# Tuning a minibinder against an Enterococcus effector binding protein

The target is an Enterococcus protein containing a bacterial transcription activator effector binding domain: METIRFIRLPKCKAITSGYAYNEEPFQKNGKLELFDSFWSKLDQSRVDNWYSRDYLMYGREQDAMIWYYAVPDDFDQDVSPWEVVELEGGLYACAAANAGSFKDEQQVYGEIKKYIADSERFILDERENHYDLCTVMTPSDAAEALGYSQIEIMVPVRIAEPDSLKK

The starting design is an 83-residue minibinder: MKRKHMIVDVEFDDGEKVRFESVFSEGKFDEHLFDIKEQVQEFVEKLEEFNEDDELTVYFNVFDEDDEEYDIEDEMTLDEFLD

Predicted complex (target, then binder):
Amino acid sequence: METIRFIRLPKCKAITSGYAYNEEPFQKNGKLELFDSFWSKLDQSRVDNWYSRDYLMYGREQDAMIWYYAVPDDFDQDVSPWEVVELEGGLYACAAANAGSFKDEQQVYGEIKKYIADSERFILDERENHYDLCTVMTPSDAAEALGYSQIEIMVPVRIAEPDSLKK
Amino acid sequence: MKRKHMIVDVEFDDGEKVRFESVFSEGKFDEHLFDIKEQVQEFVEKLEEFNEDDELTVYFNVFDEDDEEYDIEDEMTLDEFLD
């Protein structure tokens, strides 16, 4: 149904929202709503949509969302009140889902996990600090023209070990 | 033309691919190519430790984010890419 892609994200510099601990971070004046407005302005200078630059993550230990916007190594703009950090990257199994449809998102997560459960090469990476990501695939102006919007769901994986029964 | 995208897809014999990518400024091609080669080498070395050697195909693409024209669009073996 959905094609599963494997993507190795590089270590990179990114602007971050920091963890959003408020109950409704995407509502008016929520931390992630403010961050969305900020990085969307930076992203307007793009003329293509060949790759995603934002990564939304749920930190299990923090019980909070955090957003990142990847920038080039030579990025030096003032991003206050936001911070610049390094993302470690990693290996992910990825598939597209319709944004805002909880049912579709859950179905895509399930398909990814089932594919990895049947894989001989990869296993889910459930170690601490290895969390699912999602990223915007359809910029807002394209989404308005198309009448729908997609996200890429990204599930961390690692190369399977020869005797991997101790997962 | 200020930003370029480097995409390296490593393909197994059953068609499954792993994508390595970098976004870089004009003039930093060699630096980012070297970095991606190191990442691919590390990946393959780990794979060889836990899986049998496969002859892998690499698709190497470089394009400008500002237009649709490819600077590089090549297909080669893994050994050729890492060489």

The binder's second strand pairs with the target's backbone at F6 and R8. To one side lie the target's Y115, R121 and I159, and to the other, a loop bearing V47, D48, W50, Y51 and R53. All structures and binding effects here come from prediction, not laboratory tests. Each mutant is built on the current lead, initially the starting design, and compared with it.

## 1. V18A and E21Y

What do V18A and E21Y do to affinity?

Result: They lower predicted affinity sharply. On the binder's second strand, V18 rests against target F6, while E21 only grazes the target's I7–P10 stretch and Y51. The mutant has no reliable pose, and either substitution could be responsible.

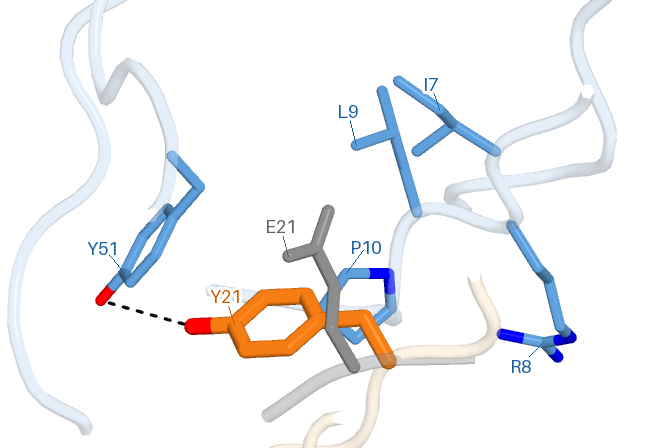
E21Y near target I7–P10 and Y51, with the old side chain gray, the new one orange and target residues blue. These views use one predicted model apiece and draw its polar contacts as dashes; the text goes by what most predictions agree on, which may be fewer bonds.

## 2. D14E

Would you expect D14E to help the binder engage?

Result: No, it should hinder engagement greatly. Binder loop residue D14 forms a salt bridge with target R121, but the longer glutamate makes no lasting contact. Binder E16 also loses its bridge to R121, and new packing elsewhere fails to compensate. Reach seems to matter as well as charge.

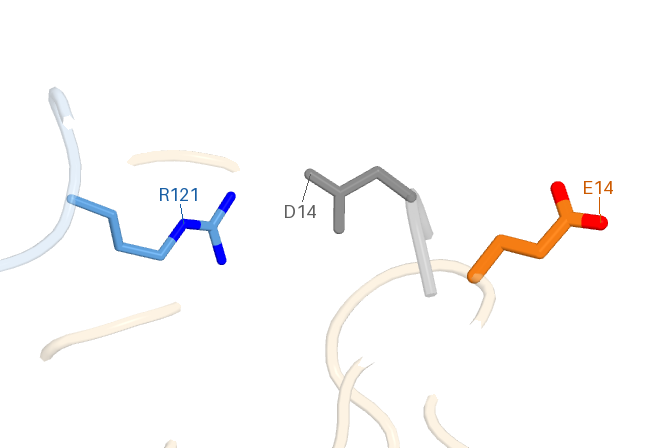
D14E beside target R121.

## 3. F63L and E65N

Is F63L with E65N a gain-of-affinity combination?

Result: No, predicted affinity is about unchanged. The binder's third strand loses F63's contact with target W50. In the following loop, N65 lies against target V47 and D48, giving up a salt bridge to R53 but also a like-charge pairing with D48. The pose shifts, and binder R3 bridges to target D74, so gains and losses may cancel.

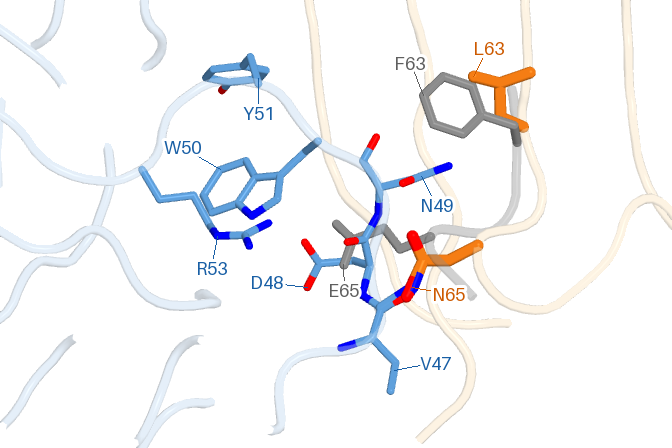
E65N and F63L with target V47–Y51 and R53.

## 4. D66S

Could D66S cost the binder some grip?

Result: No, the modelled grip stays much as before. Binder loop residue D66 leans on target V47, whereas serine makes no consistent contact. That interaction appears dispensable, and the starting design remains the lead.

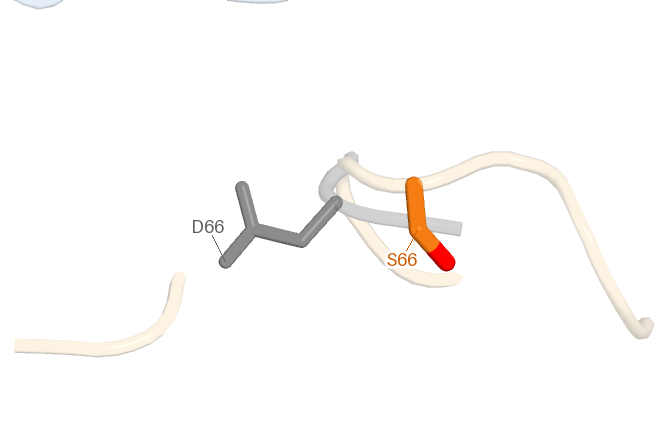
D66S, with the old binder laid onto the new pose and no target residue close enough to draw.

## 5. E16W and F63K

How do E16W and F63K affect predicted binding?

Result: Collapse. Binder E16, on the second strand, touches target F6, hydrogen-bonds to Y115 and forms a salt bridge with R121. Tryptophan has no negative charge to offer, while F63K replaces the ring against target W50 with a charged chain. No convincing pose emerges to separate the effects.

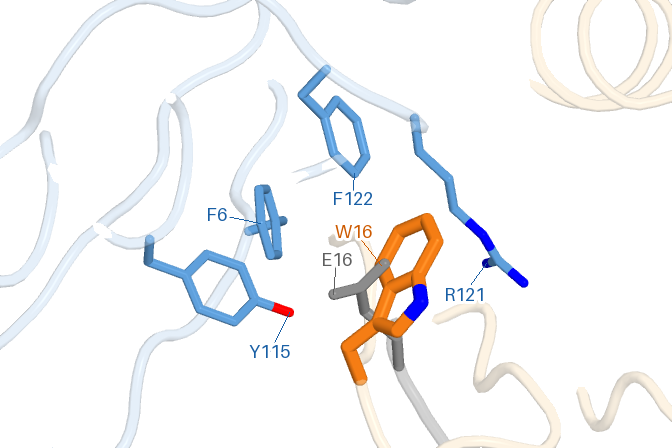
E16W with target F6, Y115, R121 and F122.

## 6. E21I

Is binding impaired by E21I?

Result: Not at all; predicted binding is enhanced. Where glutamate only brushed the target, isoleucine settles against its Y51. Binder I7, R19 and Y70 also gain contact with target W50. A compact, hydrophobic side chain that favors strands plausibly suits this aromatic patch. This mutant becomes the current lead.

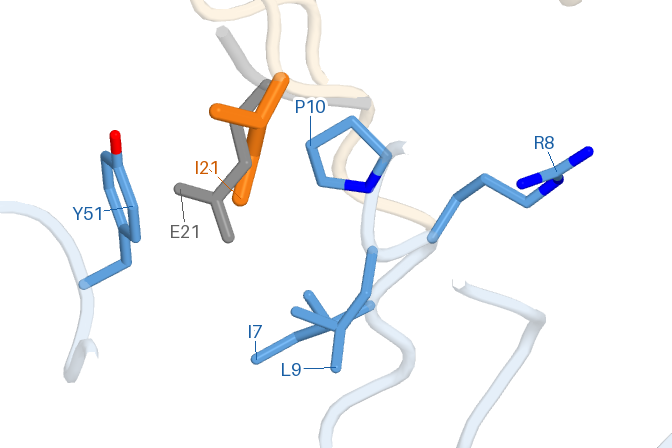
E21I with target I7–P10 and Y51.

## 7. F12N and L47M

What happens to affinity with F12N and L47M?

Result: Predicted affinity falls steeply. In the lead, first-strand F12 lies against target R121, and loop residue L47 against target R121 and I159. Polar asparagine and flexible methionine may fit this surface poorly, but the mutant has no dependable pose, and neither can be singled out.

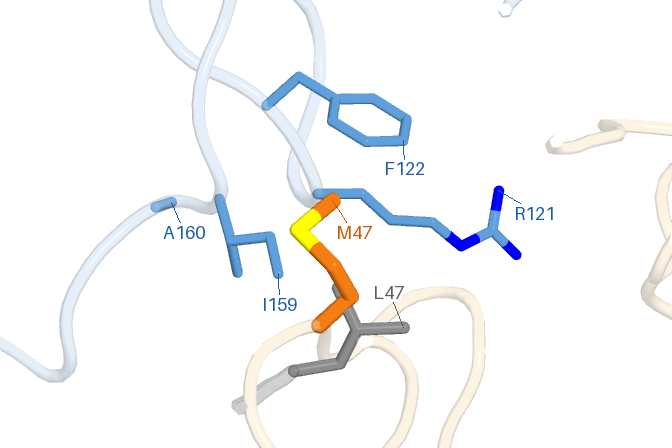
L47M with target R121, F122, I159 and A160, the mutant laid onto the earlier design's pose.

## 8. H5K

Should H5K help the binder engage?

Result: No, it is expected to hinder engagement. On the binder's first strand, H5 sits against target Y51, while lysine merely skims target W50. Binder Y70 loses its contact with W50 too. A flexible, charged chain seems a poor partner for these rings.

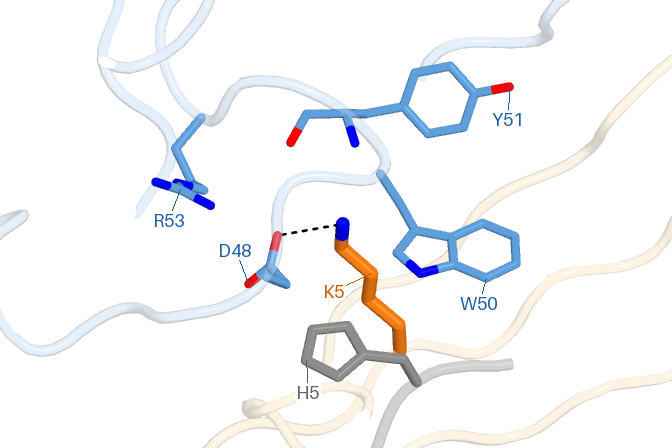
H5K with target D48, W50, Y51 and R53.

## 9. F63V and E65Y

Do F63V and E65Y bring a gain of affinity?

Result: No, they reduce predicted affinity. Binder V63 still touches target W50. Y65 avoids the like-charge pairing with target D48, and both rests on and hydrogen-bonds to target R53. Those contacts look favorable, so the cost may lie in the smaller valine or in binder R19 losing touch with W50.

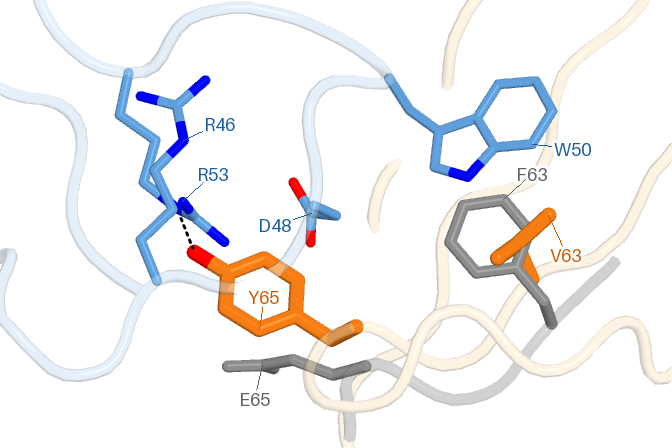
E65Y and F63V with target R46, D48, W50 and R53.

## 10. R3K and F63M

Could R3K and F63M loosen the binder's grip?

Result: Yes, the modelled grip loosens. Like the arginine it replaces, first-strand K3 touches target P72 and sits near the similarly charged target R53. Binder M63 keeps the contact with target W50. The contacts do not explain this decline.

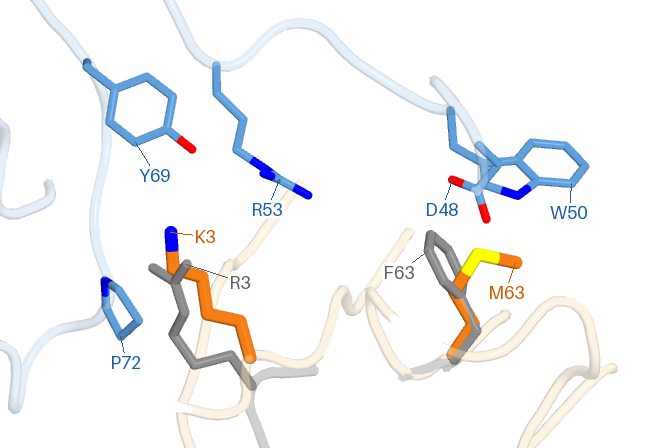
R3K and F63M with target D48, W50, R53, Y69 and P72, the old binder laid onto the new pose.

## 11. H5L and D67S

Which word describes the predicted effect of H5L and D67S?

Result: Improvement. Binder L5 extends histidine's contact with target Y51 to D48, W50 and R53. In a binder loop, D67 only grazed target V47, and S67 makes no lasting contact. Binder F63 moves from W50 to V47, joined by E68. Leucine's hydrophobic fit is a plausible explanation, though neither substitution is tested alone. Both join E21I in the current lead.

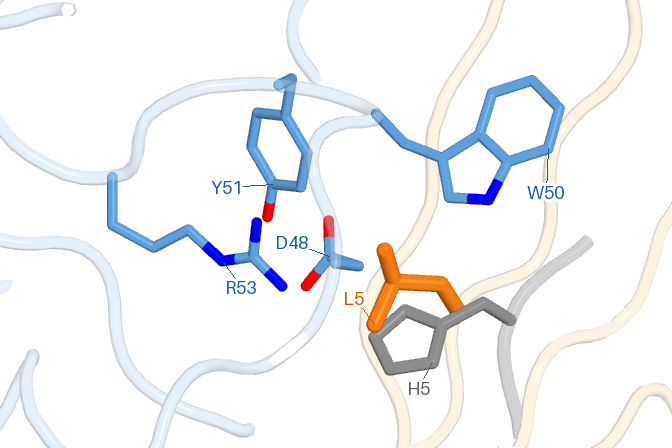
H5L with target D48, W50, Y51 and R53.

## 12. V23G and E65Q

Is binding impaired by V23G and E65Q?

Result: Yes, predicted binding is severely impaired. Glycine removes the second-strand side chain resting on target Y51, and binder Q65 loses the salt bridge to target R53. The pose shifts, and binder R3 leaves target P72. Since a mutant carrying E65N tolerated losing that bridge, suspicion leans toward the glycine.

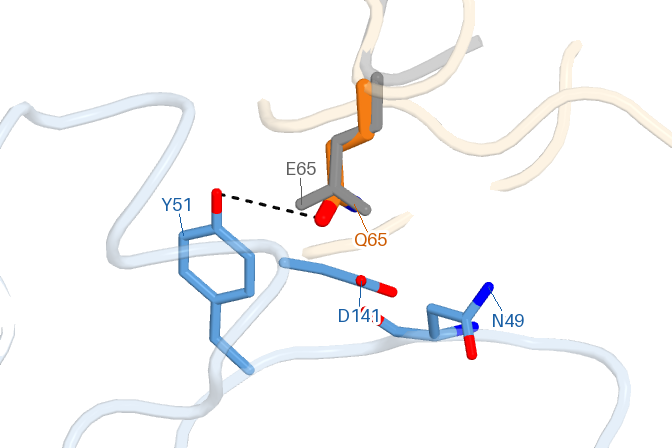
E65Q with target N49, Y51 and D141, the old binder laid onto the new pose.

## 13. V18I

What does V18I do to affinity?

Result: It leaves predicted affinity about unchanged. Binder I18 keeps the contact with target F6 and also reaches F122. There seems to be room for the extra carbon but little reward, so the lead keeps valine.

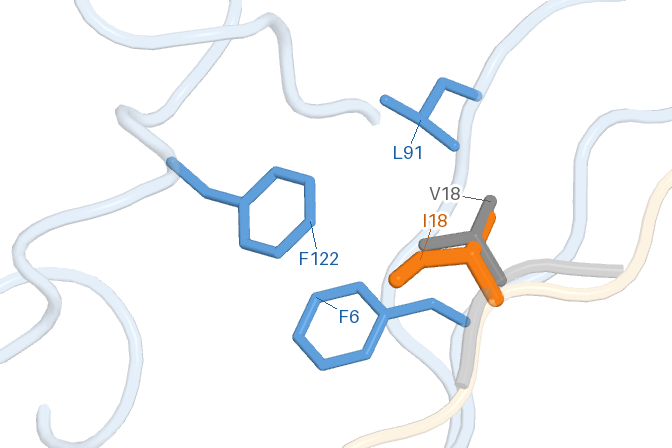
V18I with target F6, L91 and F122.

## 14. I7A

Would you expect I7A to help engagement?

Result: No, it should hinder it. The binder's first-strand I7 presses against target W50, a contact alanine fails to hold. The pose shifts, and although binder M6 picks up W50, binder L5 loses both W50 and D48. Isoleucine's bulk probably helps seat this strand.

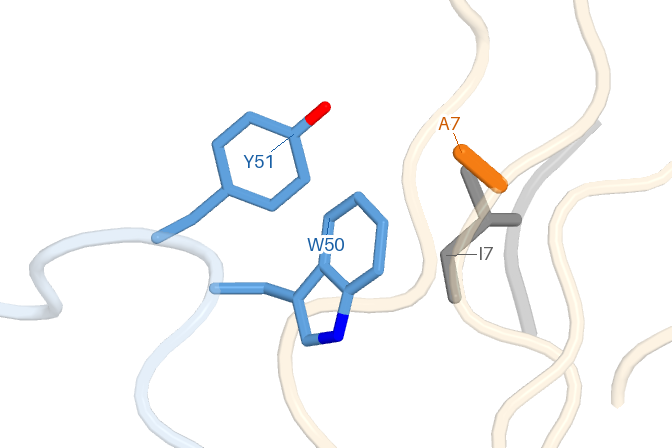
I7A with target W50 and Y51.

## 15. M1G and E49K

Is M1G with E49K a gain-of-affinity combination?

Result: Yes, predicted affinity improves. At the binder's N-terminus, glycine only brushes target D74, as methionine did. Binder loop residue E49 touches target P162, while K49 makes no persistent contact. The contacts leave the gain unexplained. Both substitutions are carried forward.

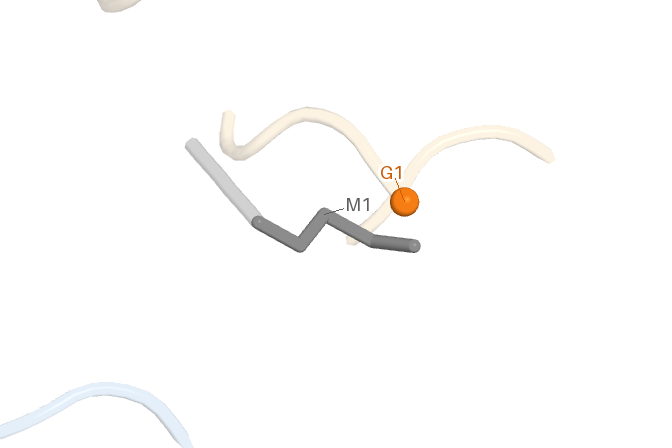
M1G, with the old binder laid onto the new pose and no target residue close enough to draw.

## What this target wants

The best design carries M1G, H5L, E21I, E49K and D67S. It has a confidently modelled interface and is predicted to bind far better than the start.

Its sequence is: GKRKLMIVDVEFDDGEKVRFISVFSEGKFDEHLFDIKEQVQEFVEKLEKFNEDDELTVYFNVFDEDSEEYDIEDEMTLDEFLD

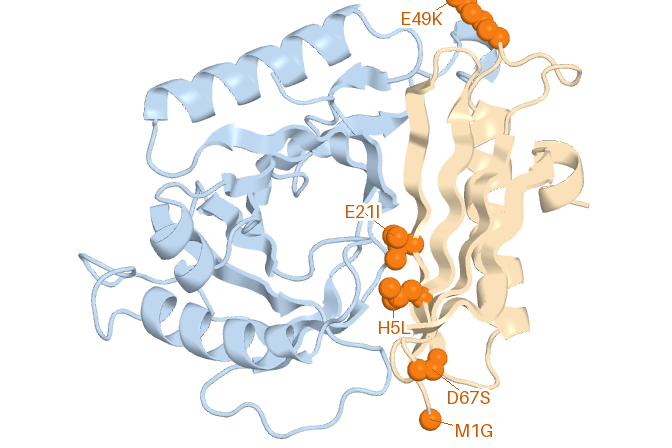
The final complex, with the target pale blue, the binder pale orange and side chains that differ from the start as orange spheres.

The predictions favor keeping binder R19 paired with the backbone of target F6 and R8, flanked by hydrophobic side chains. Binder L5 and I7 cover target W50, I21 and V23 meet Y51, and valine or isoleucine at 18 rests on F6. Around target R121, they favor a short aspartate at binder position 14, and the best design retains E16 for its charge, along with F12 and L47 for packing.

In the binder, the predictions argue against lysine at 5, alanine at 7 and glutamate at 14. Glycine at 23 and tryptophan at 16 are also suspect, though each is tested only in a pair. Binder position 66 appears more forgiving, and an added contact alone does not guarantee better predicted binding.